# Side-chain swaps in an antibody Fv against a DUF493 protein

The target is a DUF493 domain-containing protein from Bacteroidota: MLSDEVKERLRQRLDQVHEWPSVYMFKFILEPDADRLEAVTALFPPEAERLRKYSTSGKYLSLTFTEVMMSAGDVVERYDRASAIPGLIVL

The starting antibody Fv is: VH: EVQLVQSGAEVKKPGSSVKVSCKASGGTLNIYRVSWVRQAPGQGLEWMGGILVPKEYINYAQKFQGRVTITADESTSTAYMELSSLRSEDTAVYYCARSGELFEGGPSWGQGTLVTVSS VL: NFMLTQPHSVSESPGKTVTISCTRSSGDIGLRYVYWYQQRPGSAPTTVIYRHVDRQSGVPDRFSGSIDSSSNSASLTISGLKTEDEADYYCQSEDRISDIYVFGGGTKLTVL

Residues are numbered sequentially along each chain, not by an antibody scheme. Every structure and binding change here is a computer prediction, and none has been observed experimentally.

At the start, CDR-H2 lies against target I29, Y60 and I89, while CDR-H3 reaches helical V6 and L10 and C-terminal V90 and L91. The light chain covers target R13 and V17 on a helix, plus strand residues including M25, K27 and K53. Each step is made on, and compared with, the current lead, meaning the best design so far.

## CDR-H1 and CDR-H3

Step 1 is heavy-chain R33I, replacing an arginine with no lasting target contact. The swap is predicted to boost binding and is kept. The isoleucine only grazes target L91, while heavy-chain N59 gains a hydrogen bond to target K53. Removing a long, charged side chain near a hydrophobic residue may matter more than any new packing.

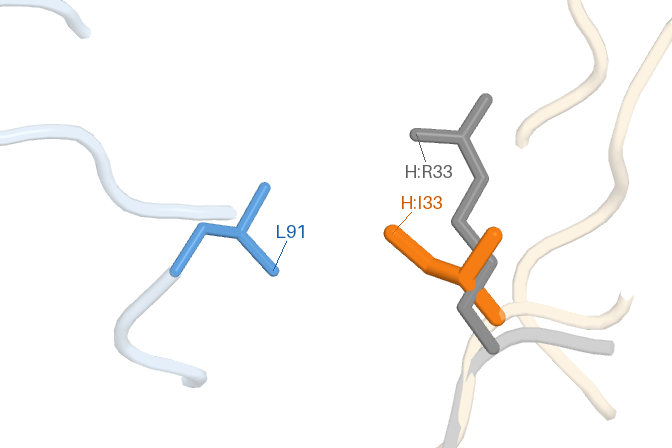
Heavy-chain R33I beside target L91, with the old side chain gray, the new one orange and the target blue. In every panel, a dashed line is a polar contact in that particular model; the text goes by what most predictions agree on, which may be fewer bonds.

Step 2 pairs heavy-chain F103L with light-chain D99E. The phenylalanine rests against target L10 and Y79, and the aspartate forms a salt bridge with target K27. The predicted effect is negative, so neither stays. Leucine touches target V6 and L10 but misses Y79, while glutamate bridges target K27 and K53 and hydrogen-bonds to S62. The extra polar contacts do not pay off, though either swap could be responsible.

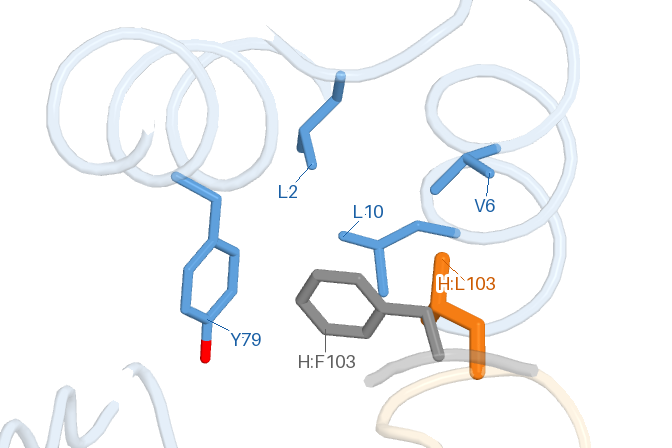
Heavy-chain F103L with target L2, V6, L10 and Y79.

Step 3 combines heavy-chain N59D and F103Y, changing the partners of target K53 and of target L10 and Y79, respectively. This is a poorer predicted binder and is dropped. Aspartate turns the K53 hydrogen bond into a salt bridge, and tyrosine meets target L2, V6 and L10 but leaves Y79. A hydroxyl may suit this greasy patch badly, but its effect is not isolated.

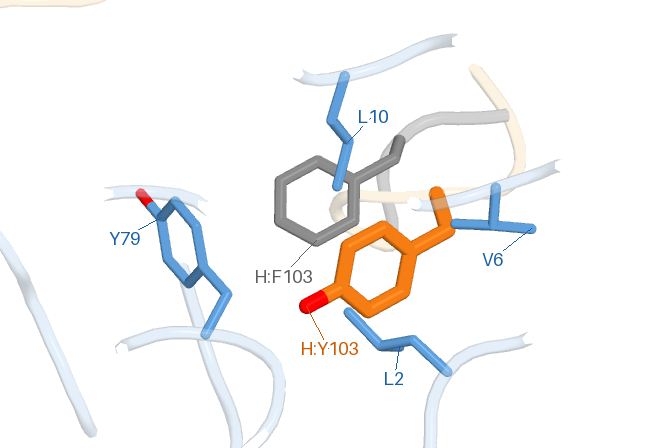
Heavy-chain F103Y with target L2, V6, L10 and Y79.

## CDR-H2 and CDR-L2

Step 4, heavy-chain L52W, enlarges a leucine nestled against target I29 and I89. It is predicted to diminish binding, so leucine stays. Tryptophan keeps those contacts and adds target Y60, but heavy-chain K55 loses its own packing there. The bulky ring may crowd the loop.

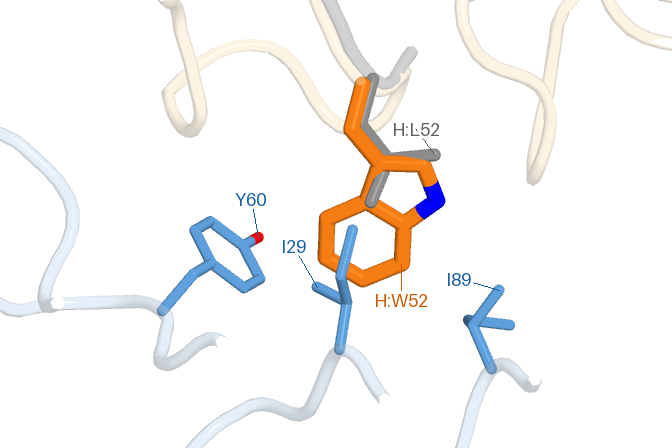
Heavy-chain L52W with target I29, Y60 and I89.

Step 5 is heavy-chain K55R. The lysine lies along target Y60 and I89 and makes a backbone hydrogen bond to Y60. Predicted binding is about unchanged, and the current lead stands. Arginine keeps the packing without the hydrogen bond, suggesting that either long side chain can cover this surface.

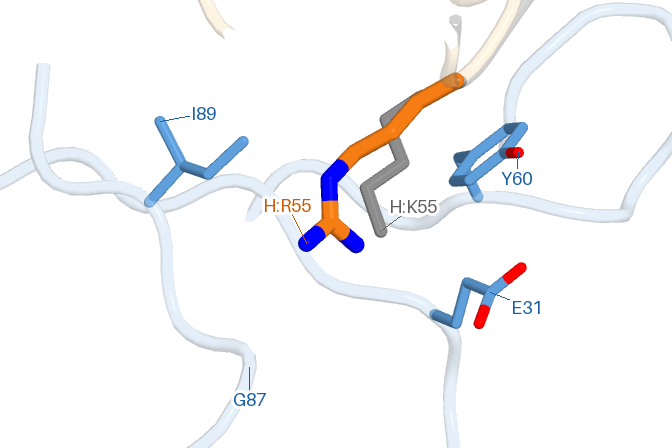
Heavy-chain K55R with target E31, Y60, G87 and I89.

Step 6 joins heavy-chain E56V to light-chain V53M. The glutamate just brushes target S55 and Y60, while light-chain V53 sits on target R13 and V17. The pair is predicted to be harmful and is discarded. The new valine settles against target S55 and Y60, and methionine trades target V17 for Q16. The binder also shifts, and heavy-chain Y57 loses target I29 and S55, which may outweigh the local gains.

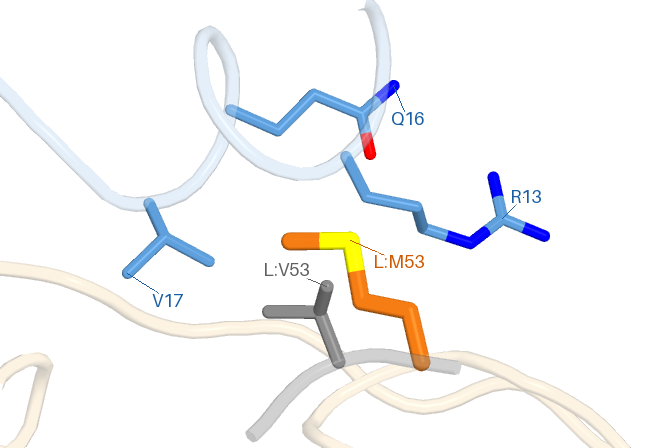
Light-chain V53M with target R13, Q16 and V17.

## The target's C-terminus and strands

Step 7, heavy-chain E101P, changes a CDR-H3 residue with no consistent target contact. The predicted effect is positive, and proline joins the current lead. It scarcely reaches target V90, but neighbouring heavy-chain L102 gains a backbone-to-backbone hydrogen bond with V90 and packing against target Y79. Proline restricts the backbone, so it may hold the loop in a suitable shape. The gain comes despite losses that include the salt bridge from heavy-chain E104 to target R9.

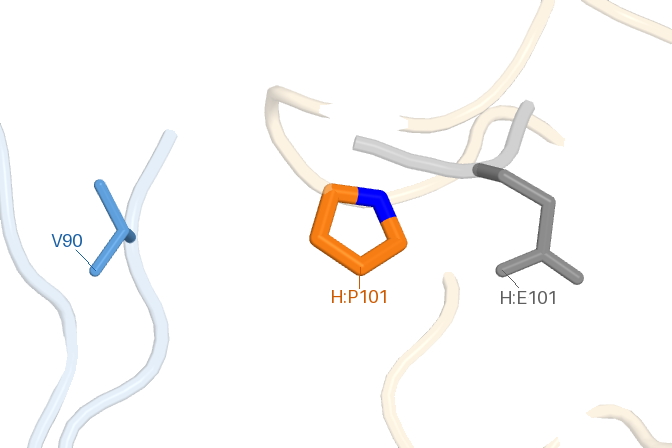
Heavy-chain E101P near target V90, with the old binder overlaid on the new pose.

Step 8 makes light-chain R32E and R96N. R32 leans on target M25 and K27. R96 also covers target M25, with a backbone hydrogen bond to K27 and a salt bridge to E49. The result is a far poorer predicted binder, so both arginines stay. Glutamate hardly meets target M25, asparagine offers only a hydrogen bond to K27, and heavy-chain L102 loses its backbone bond to target V90. Lost coverage of M25 and lost charge pairing probably both matter, though the swaps cannot be separated.

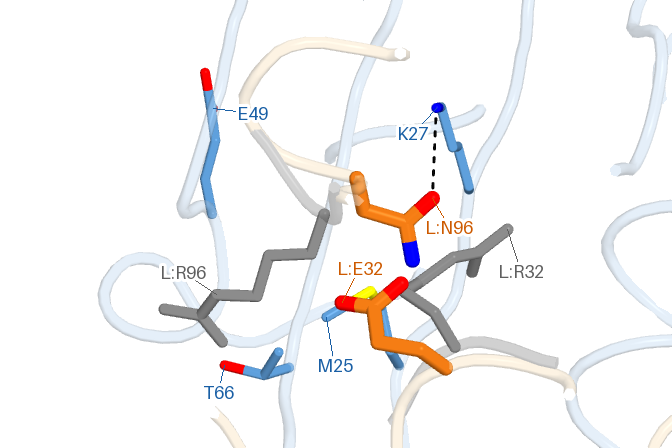
Light-chain R96N and R32E with target M25, K27, E49 and T66.

Step 9 combines heavy-chain P54G and Y57M. The proline has no stable target contact, while the tyrosine spans target I29, S55, Y60 and S62. Together they are predicted to boost binding, and both are carried forward. Glycine makes a backbone hydrogen bond to target Y60, and methionine retains the tyrosine's partners while adding target L61. Heavy-chain I31 and K55 also gain packing. A freer backbone and a flexible side chain may let CDR-H2 settle closer, but neither swap can claim the credit alone.

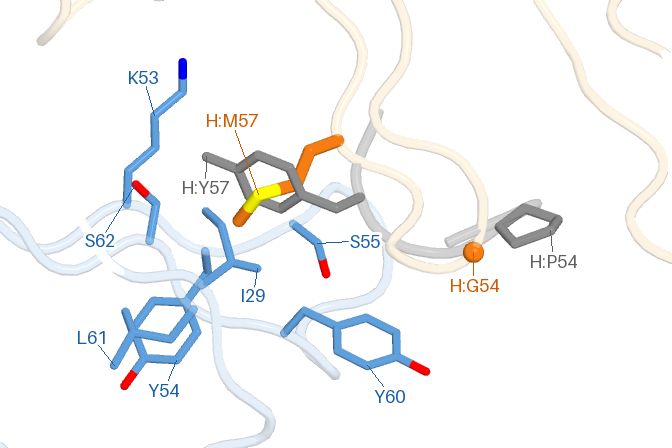
Heavy-chain Y57M and P54G with target I29, K53, Y54, S55, Y60, L61 and S62.

## CDR-L1 and the heavy-chain loops

Step 10 pairs heavy-chain I31N with light-chain G30R. The isoleucine touches target I89, and the glycine skims target V17 and H18. The combination is predicted to be helpful and becomes the current lead. Asparagine still meets target I89, arginine lies against target V17 and hydrogen-bonds to S22, and light-chain framework I67 gains contact with V17. Better coverage there is a plausible, unisolated reason.

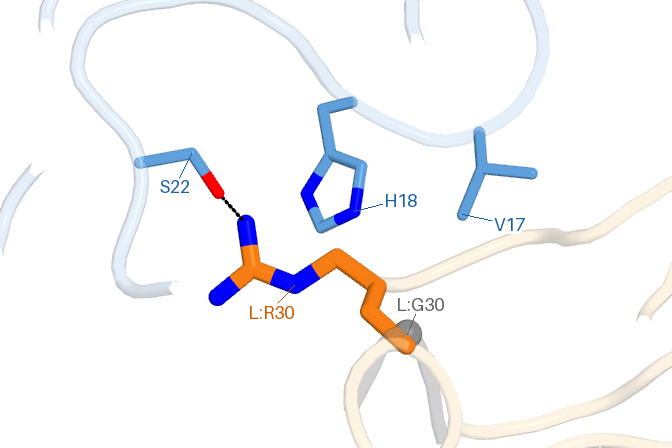
Light-chain G30R with target V17, H18 and S22.

Step 11 tries heavy-chain F103L with light-chain R30S. The phenylalanine now contacts target L2, V6, Y79 and V90, and the arginine engages target V17 and S22. The pair is predicted to be roughly harmless but is not adopted. Leucine keeps only target V6, and serine just brushes V17 and H18. The thinner contacts do not explain this tie, which also cautions against blaming leucine alone for step 2.

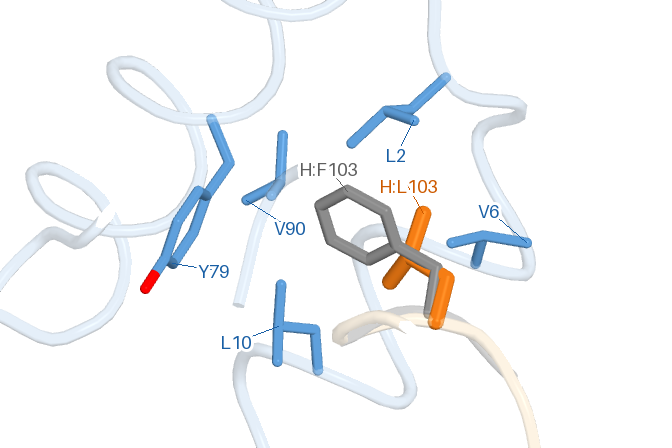
Heavy-chain F103L with target L2, V6, L10, Y79 and V90.

Step 12, heavy-chain N59Y, replaces the asparagine hydrogen-bonded to target K53. The predicted effect is about neutral, and asparagine remains. Tyrosine makes only glancing contact with K53, while light-chain I97 picks up target M25. The hydrogen bond appears dispensable here.

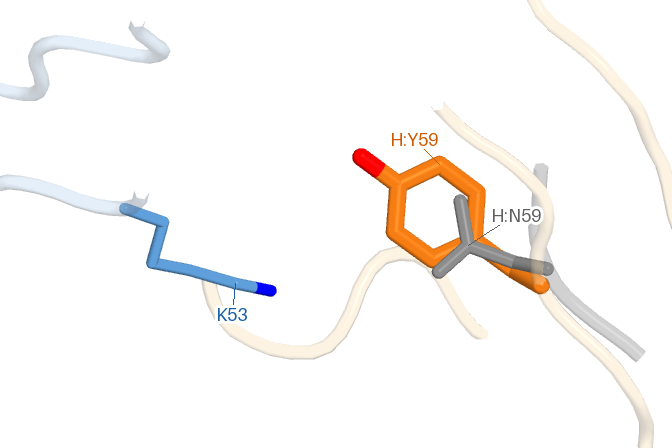
Heavy-chain N59Y beside target K53.

Step 13 is heavy-chain F103R alone, replacing the ring that meets target L2, V6, Y79 and V90. It is predicted to diminish binding and is rejected. Arginine retains only target L2, and heavy-chain L102 loses target L91. A charged group is probably a poor match for this hydrophobic patch.

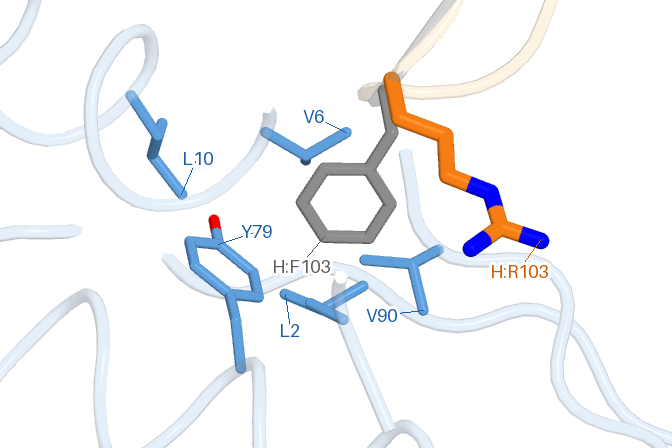
Heavy-chain F103R with target L2, V6, L10, Y79 and V90.

Step 14 combines heavy-chain M57V and F103I. Methionine stretches across target I29, S55, Y60, L61 and S62, while phenylalanine occupies the patch just described. The predicted effect is negative, leaving the current lead intact. Valine only grazes target S55 and Y60, and isoleucine keeps target V6 and adds a backbone hydrogen bond to R9. These shorter, beta-branched side chains may lack the necessary reach, though their shares of the loss are unknown.

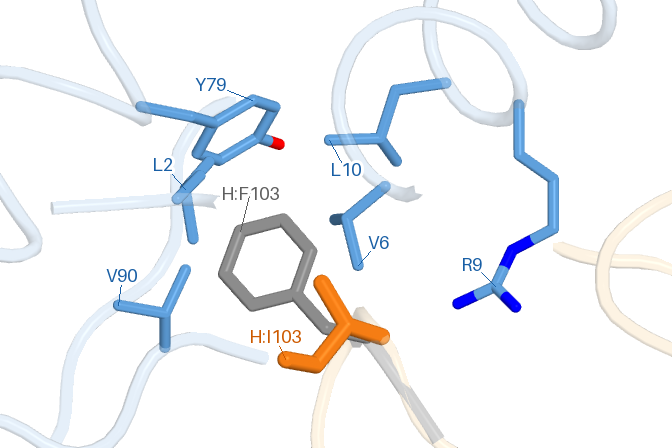
Heavy-chain F103I with target L2, V6, R9, L10, Y79 and V90.

Step 15, light-chain R30V, replaces the arginine touching target V17 and S22. Predicted binding is much the same, so arginine stays. Valine rests on target H18 instead. As serine was also tolerated, the gain in step 10 may reflect heavy-chain I31N, or simply replacing glycine, more than arginine's particular contacts.

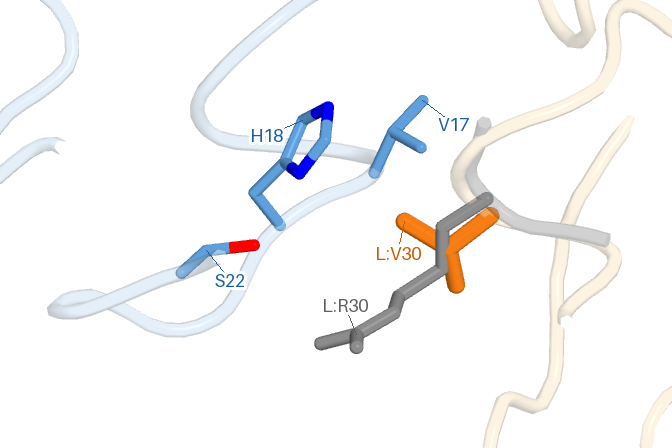
Light-chain R30V with target V17, H18 and S22.

## The whole interface

The best design carries heavy-chain I31N, R33I, P54G, Y57M and E101P with light-chain G30R, and it is a far better predicted binder than the start.

Its sequence is: VH: EVQLVQSGAEVKKPGSSVKVSCKASGGTLNNYIVSWVRQAPGQGLEWMGGILVGKEMINYAQKFQGRVTITADESTSTAYMELSSLRSEDTAVYYCARSGPLFEGGPSWGQGTLVTVSS VL: NFMLTQPHSVSESPGKTVTISCTRSSGDIRLRYVYWYQQRPGSAPTTVIYRHVDRQSGVPDRFSGSIDSSSNSASLTISGLKTEDEADYYCQSEDRISDIYVFGGGTKLTVL

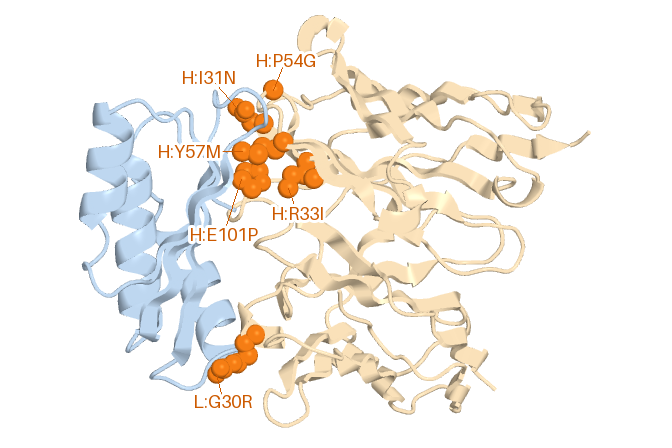
The final complex, with the target pale blue, the binder pale orange and side chains that differ from the start as orange spheres.

Around target I29, Y60 and I89, the predictions favor a close-fitting CDR-H2: leucine at heavy-chain 52, glycine at 54 together with methionine at 57, and lysine or arginine at 55. Near the target's C-terminus, they favor isoleucine over arginine at heavy-chain 33 and proline at 101, with L102 pairing its backbone with target V90. Heavy-chain 103 suits a hydrophobic side chain, most dependably phenylalanine, although leucine is tolerated in one combination.

On the strands, the predictions favor keeping light-chain R32 and R96 near target M25, and light-chain D99 opposite target K27 and K53. Light-chain 30 and heavy-chain 59 look permissive. The modelled results argue against tryptophan at heavy-chain 52, arginine at 103, shortening 57 and 103 together and, above all, exchanging light-chain R32 and R96 for a shorter acidic and neutral pair.